Engineer: The target is a DUF402 domain-containing protein from Actinomycetes, possibly just one domain of it: MTRWFRTYWDEEDIWFYFEVDADGWVNRQVELRGPDGIPIVAASLTEWQQAQAAGRLSQYEATYGLTAESPVQEWDGYEPHALTAAEFEDVWNRARRHLRSNH

The starting nanobody, numbered sequentially along its chain: QVQLQESGGGLVQAGDSLRLSCAASGRTYSILVYGWFRQAPGKEREFVAGIILLGGRTHYADFVKGRFTISRDNVKNTVYLQMNSLKPEDTAVYYCAAKRSFLGTSSEELYDYWGQGTQVTVSS

Structure prediction before any mutation:
């Protein structure tokens, strides 16, 4: 079952938001930096794979970033905070609008 | 098991640039963070730069921000440290390190795997 959570990285003041499939892989990822929560990443694994197949990976990553490179069960040393699907979708939509407008 | 091997160290003049490489091999899919540390003679080892694999976010020690850049080539499974505007005080053995834990990028005690080190010497 798909699940959503966020975790905070205090060293760079970044909130990571993750959509995770049943196998533990990140399907979508948002990163917000600073007290104003400025989006810096809003990437989809599906879109990343499509960009790679189309030879446009550098452009995709420059605009939207990337998703995590390993499944969540391999991760350690973090504090997850559960989200609803709706909470994640609101953050995703805001971040995608921001990144599209600024590229 | 993860093995890390640094390369690219050497003797350079102040103001020069140098790029260090760290080749990772073994069970690397479980690594979340790669870091660079350095140790000058008679000093404690100190954090230089780190990269987390949750989107390639980076963190730098205050003394090197703006002069050094950490990056990664995930195809070659290699981490780089580009060092520009080198100063004599950058003279040290530079170590590549890796860990599974997300937080504590600058906390050397949390790193599970270490390379042998590569010497960087910057002359006046």
């Amino acid at each position: 079952m798909t699940r959503w959570f966020r975790t905070y990285w205090d060293e760079e003041d970044i909130w990571f938001y993750f959509e995770v499939d049943a196998d533990g892989w990140v399907n979508r990822q948002v990163e917000l930096r600073g007290p104003d929560g400025i989006p810096i990443v809003a990437a989809s694994l599906t879109e990343w794979q499509q960009a790679q197949a189309a030879g446009r990976l550098s452009q995709y990553e420059a605009t939207y970033g990337l998703t995590a490179e390993s499944p969540v069960q391999e991760w350690d040393g973090y504090e997850p905070h559960a989200l609803t699907a709706a909470e994640f979708e609101d953050v995703w939509n805001r971040a995608r609008r921001h990144l599209r407008s600024n590229h | 098991q993860v093995q890390l091997q640094e390369s690219g160290g050497g003797l350079v003049q102040a103001g020069d640039s140098l790029r260090l490489s760290c080749a990772a091999s073994g069970r690397t899919y479980s690594i979340l963070v790669y870091g660079w540390f350095r140790q000058a003679p008679g000093k404690e080892r100190e954090f230089v730069a780190g990269i987390i694999l949750l989107g390639g976010r980076t963190h730098y020690a205050d003394f090197v921000k703006g002069r050094f850049t950490i990056s990664r080539d995930n195809v070659k499974n290699t981490v780089y440290l580009q060092m520009n505007s080198l100063k004599p005080e950058d003279t040290a053995v530079y170590y590549c390190a890796a860990k599974r834990s997300f937080l504590g990028t600058s906390s050397e005690e949390l790193y599970d795997y270490w390379g042998q080190g590569t010497q960087v010497t910057v002359s006046s």

Where does it sit?

Analyst: On target strands bearing W9, F16 and E31, and on neighbouring loops that include E11, E69 and W75 through Y78. The binder's CDR2 and CDR3 supply most contacts, while its CDR1 residue L32 rests on W75. All structures and binding outcomes here come from computation rather than measurement.

Engineer: Predicted binding after Y29E/S30Y/F102I/L103H: up, down or flat?

Analyst: Down. In CDR1, the new E29 and Y30 pack against target E74, which their predecessors only graze. In CDR3, F102 lies against target W9, F16 and Y78, whereas I102 keeps only the Y78 packing and trades a backbone hydrogen bond with D76 for one with W9. H103 gives up leucine's packing on W9. Reduced cover of these aromatics may be the cost, though the substitutions arrive together. The start remains the running best.

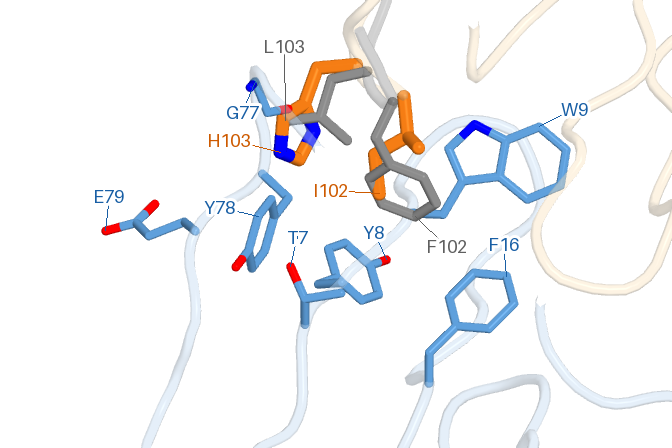
F102I and L103H near target W9, F16 and Y78, with old side chains gray, new ones orange and target residues blue. In every panel, a dashed line is a polar contact in that particular model; some don't hold up in repeat predictions, and the text doesn't count them.

Engineer: Does Y29W/L53R/T58I/F102H compromise recognition of the target?

Analyst: Yes, predicted recognition suffers badly, and no reliable pose emerges. Binder positions 29, 53 and 58 only skim the target beforehand, while F102 sits among its aromatics. A more polar histidine may suit that spot poorly, but nothing isolates it.

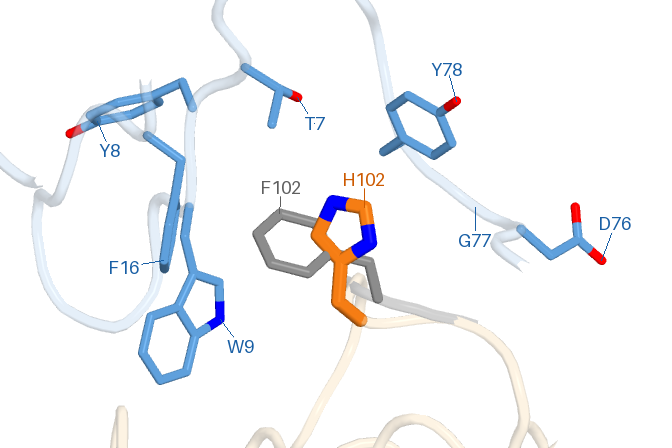
F102H near target W9, F16 and Y78, with the variant laid onto the earlier design's pose.

Engineer: Evaluate S101T against the running best.

Analyst: It probably matches it. In CDR3, serine lies against target D76, and threonine, with its extra methyl group, also reaches G77. That brings no clear predicted benefit, so the start stays.

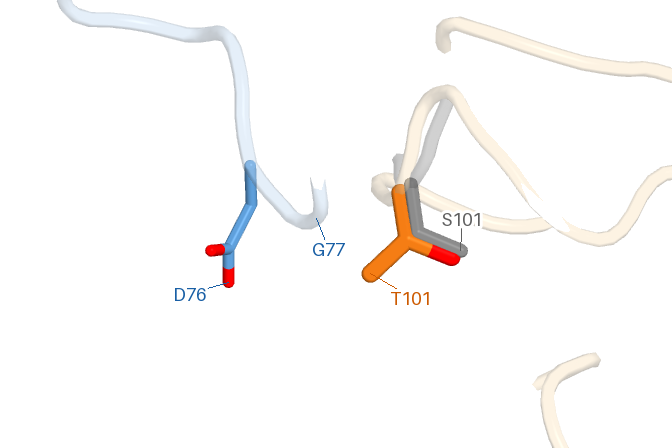
S101T beside target D76 and G77.

Engineer: Does L32F/G55Y/R100Y/S101R improve affinity?

Analyst: No, predicted affinity drops sharply, and the candidate cannot be placed with confidence. Beforehand, binder L32 and S101 touch target W75 and D76 respectively, while G55 and R100 make only glancing contact. Every replacement is bulky, so crowding is plausible, but I cannot say where.

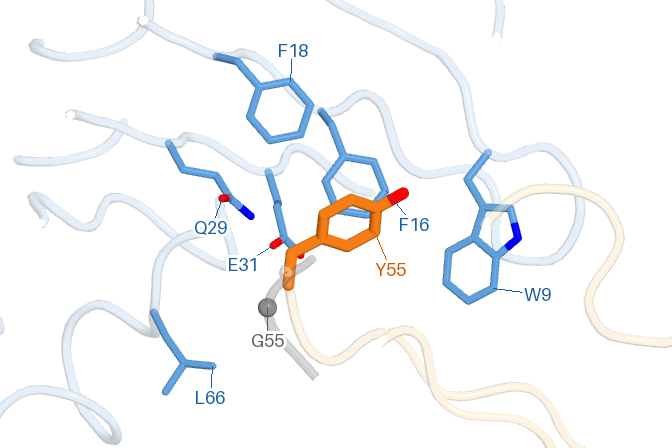
G55Y near target F16, F18, Q29 and E31, with the variant laid onto the earlier design's pose.

Engineer: Consider F102I alone. Does it raise, lower or preserve binding?

Analyst: It lowers predicted binding. Isoleucine keeps target Y78 but loses W9, F16 and the backbone hydrogen bond with D76. Its binder neighbour L103 also comes off W9. In this setting, the smaller side chain apparently cannot span the space that the phenyl ring fills.

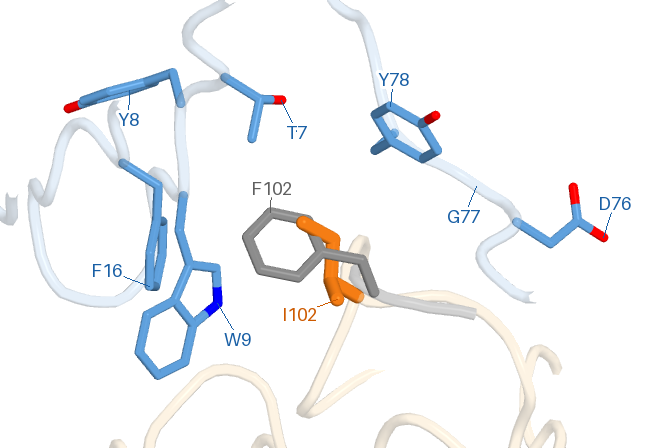
F102I among target W9, F16, D76 and Y78.

Engineer: Does the L54I/G55L/S101T/G104S variant outperform the running best?

Analyst: Yes, it is predicted to, and it becomes the running best. In CDR2, L54 packs on target F16 and W75, with a backbone hydrogen bond to Q29. I54 keeps W75 and pairs its backbone with that of E69 instead. L55 puts a hydrophobic side chain against F16 and A68, where glycine offers none. In CDR3, T101 contacts G77, S104 only brushes W9 and E11, and F102 leaves W9 and F16. The CDR2 rearrangement is a plausible source of the gain, but is not tested alone.

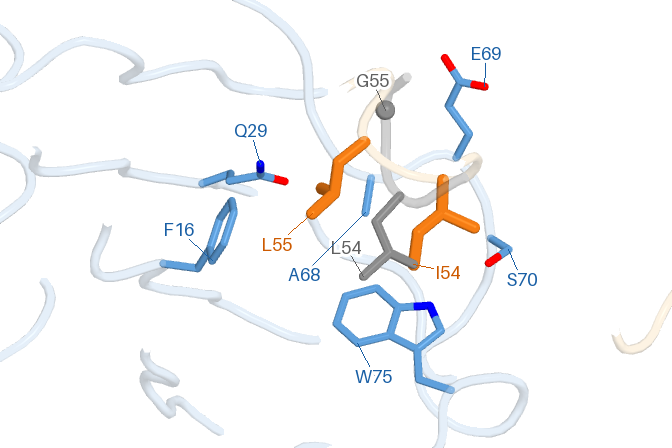
L54I and G55L near target F16, A68, E69 and W75, with the old binder laid onto the new pose.

Engineer: Binding after S106T: up, down or flat?

Analyst: Flat, by prediction. Both residues hydrogen-bond to target E11 through backbone and side chain, and threonine adds some packing there. Keeping the hydroxyl probably explains the similarity at this CDR3 position. The running best retains serine.

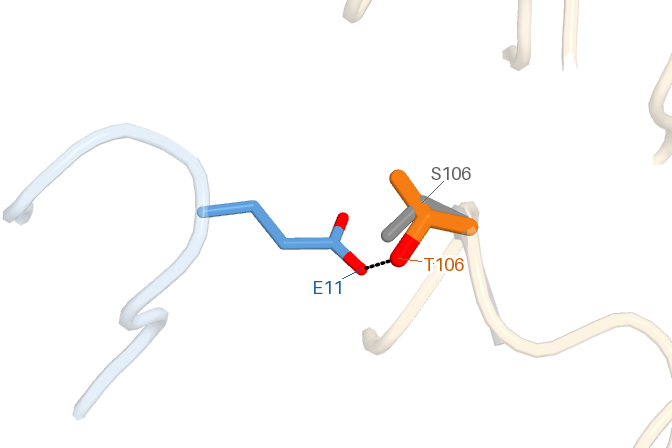
S106T beside target E11.

Engineer: Does L103R compromise recognition?

Analyst: Yes, severely in the prediction, which yields no trustworthy pose. Binder L103 rests against target W9. Although the target has acidic residues nearby, a long, charged arginine seems a poor replacement for compact hydrophobic contact with that ring.

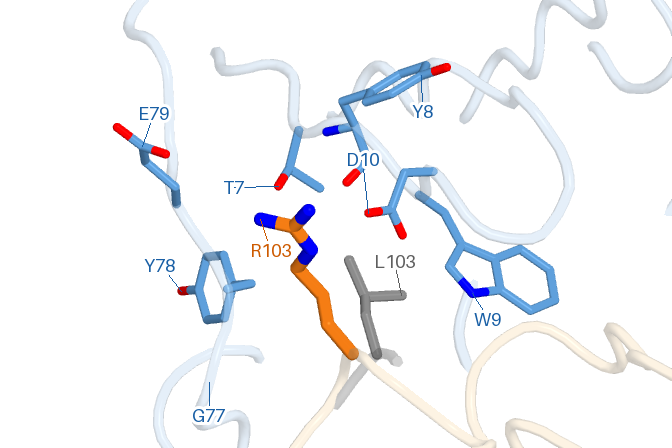
L103R near target W9, D10, Y78 and E79.

Engineer: How does R57K compare with the running best?

Analyst: It probably outperforms it, and is carried forward. In CDR2, arginine packs on target W9 and forms a salt bridge with E31, but also lies close to the positively charged R33. Lysine keeps W9 and the salt bridge, adds F16, and no longer approaches R33 so closely. Less repulsion and better packing could both contribute.

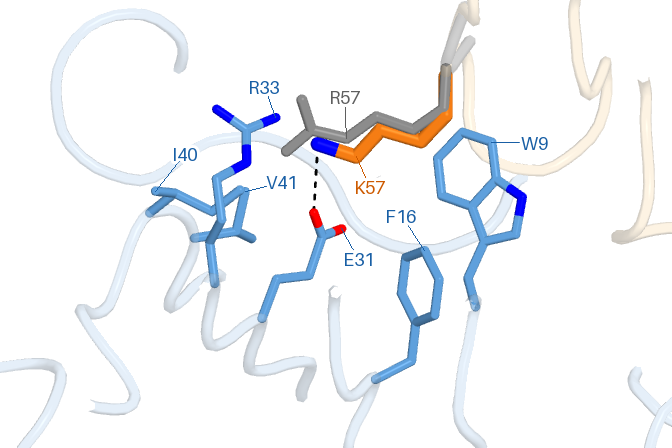
R57K among target W9, F16, E31 and R33.

Engineer: Does L32F improve affinity?

Analyst: No, predicted affinity drops. Leucine at this CDR1 position lies on target W75, and phenylalanine touches both W75 and E74. The contacts do not explain the decline, and a wider footprint need not mean a better fit. Leucine stays.

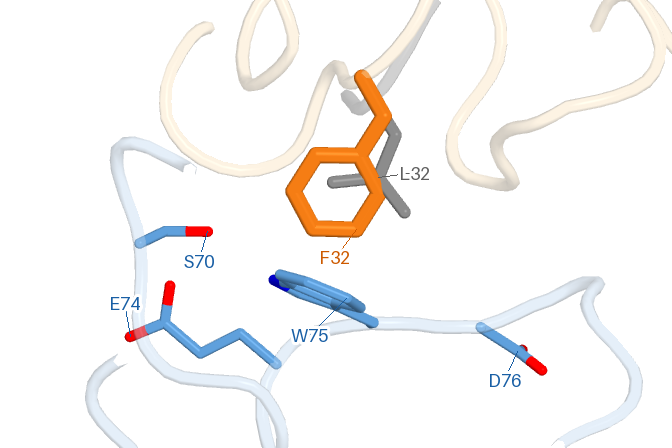
L32F beside target E74 and W75.

Engineer: Consider L103R now that K57 is present. Does it raise, lower or preserve binding?

Analyst: It greatly lowers predicted binding. In the running best, L103 contacts both target W9 and Y78. Arginine keeps only Y78, and the neighbouring binder F102 loses its packing on W75. This suggests that leucine both covers W9 and helps seat the CDR3 loop.

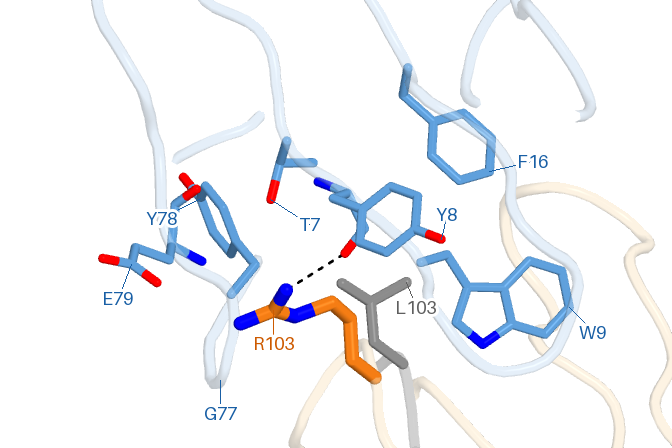
L103R near target W9, F16 and Y78.

Engineer: Does the I52W/T58V/R100K/F102K variant outperform the running best?

Analyst: No, it is predicted to fall far short, with no dependable pose. Beforehand, binder I52 packs on target W9 and F102 on W75 and Y78, while T58 and R100 are peripheral. Tryptophan could crowd W9, and lysine could put a charge where a nonpolar group fits better. Neither explanation is tested separately.

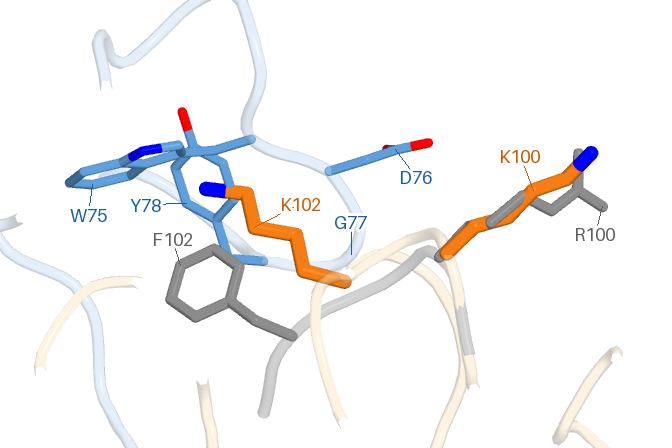
F102K and R100K near target W75, D76 and Y78, with the variant laid onto the earlier design's pose.

Engineer: Binding after L53D/K57R/T58P/R100K: up, down or flat?

Analyst: The prediction is down. Restoring binder R57 loses the packing on target F16 and brings back the close approach to R33, consistent with the earlier comparison. D53 loses leucine's light touch on target E69, and the framework residue R72 loses its salt bridge to that glutamate, perhaps because the new negative charge interferes. P58 and K100 stay peripheral. Several causes are possible, and the running best keeps K57.

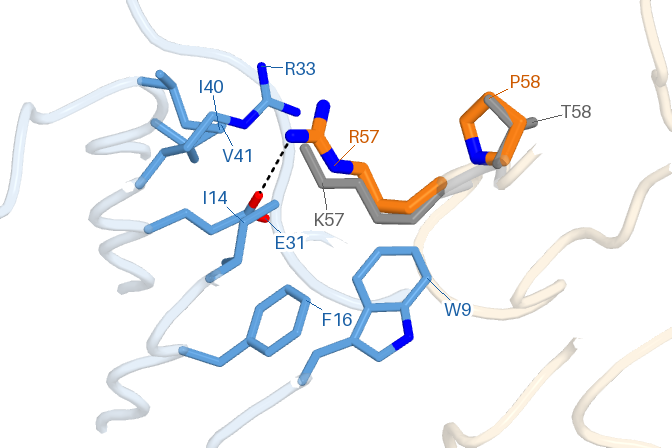
K57R and T58P near target W9, F16, E31 and R33.

Engineer: Does F102I compromise recognition in the present running best?

Analyst: No, predicted recognition improves, and this candidate becomes the running best. Both residues pack on target W75 and Y78 and form the backbone hydrogen bond with D76, so the contacts do not explain the gain. They do suggest why the earlier penalty is gone. In the start, F102 also covers W9 and F16, which isoleucine fails to reach. Here F102 has already left them, and binder L55 and K57 cover F16.

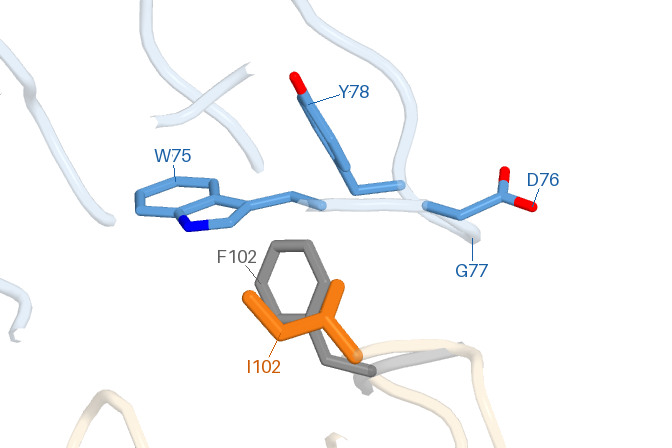
F102I beside target W75, D76 and Y78.

Engineer: Evaluate L103R with I102 next to it.

Analyst: It probably underperforms the running best by a wide margin, and its placement is uncertain. The substitution removes the leucine that lies against target W9 and Y78. Arginine fares badly in every background tried, which points to a local preference for a nonpolar side chain.

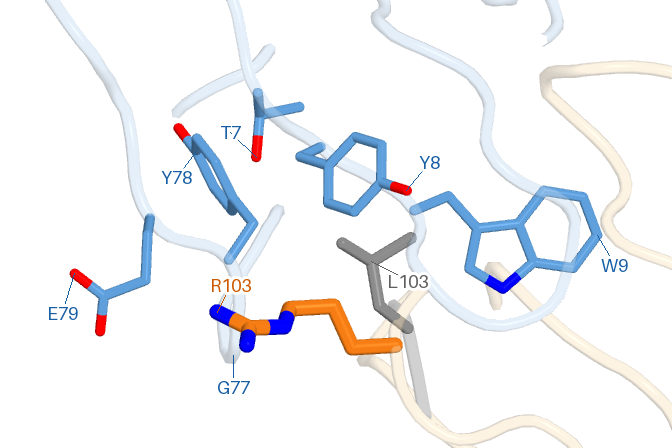
L103R near target W9, G77 and Y78.

Engineer: Does T58L/T101M/L103M/S104D improve affinity?

Analyst: No, predicted affinity falls steeply. The binder shifts position, and none of the new residues holds a stable contact. That forfeits the packing of binder T101 on target D76 and G77, and of L103 on W9 and Y78. Positions 58 and 104 have little contact to lose, although an aspartate at 104 might be repelled by target E11. No single substitution can be blamed.

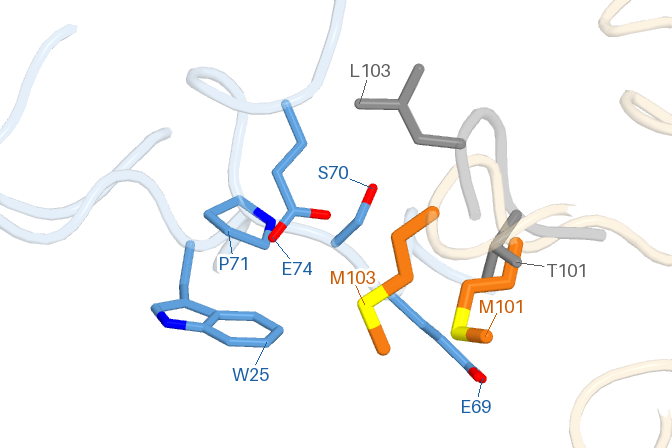
L103M and T101M with target W25, E69, S70, P71 and E74, the old binder laid onto the new pose.

Engineer: Which design is best overall?

Analyst: The one carrying L54I/G55L/R57K/T101-containing CDR3 changes, in full L54I/G55L/R57K/S101T/F102I/G104S: QVQLQESGGGLVQAGDSLRLSCAASGRTYSILVYGWFRQAPGKEREFVAGIILILGKTHYADFVKGRFTISRDNVKNTVYLQMNSLKPEDTAVYYCAAKRTILSTSSEELYDYWGQGTQVTVSS

It is predicted to bind far better than the start, and its interface is modelled with confidence.

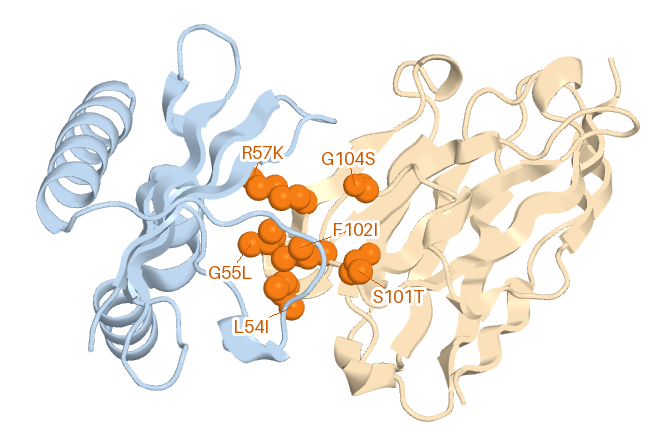
The whole final complex, with the target pale blue, the binder pale orange and side chains that differ from the start as orange spheres.

Engineer: What does this target want from a binder?

Analyst: The predictions favor aliphatic side chains against its aromatics. Binder I52 and L103 cover target W9, L32 and I54 meet W75, and L55 lies on F16, F18 and A68. Position 102 suits a hydrophobic residue against Y78: phenylalanine when it must also reach W9 and F16, isoleucine after the CDR2 changes.

Around that core, they favor lysine at binder position 57, pairing with target E31 while staying clear of R33. The best design also keeps the salt bridge from binder R72 to E69, hydrogen bonds from H59 to E12 and from T105 and S106 to E11, and backbone pairing from I54 to E69 and I102 to D76. Serine and threonine perform alike at binder positions 101 and 106.

The predictions argue against arginine at 103 most strongly, and also against phenylalanine at 32. Histidine or lysine at 102, and tryptophan at 52, are suspect, though they appear only alongside other substitutions.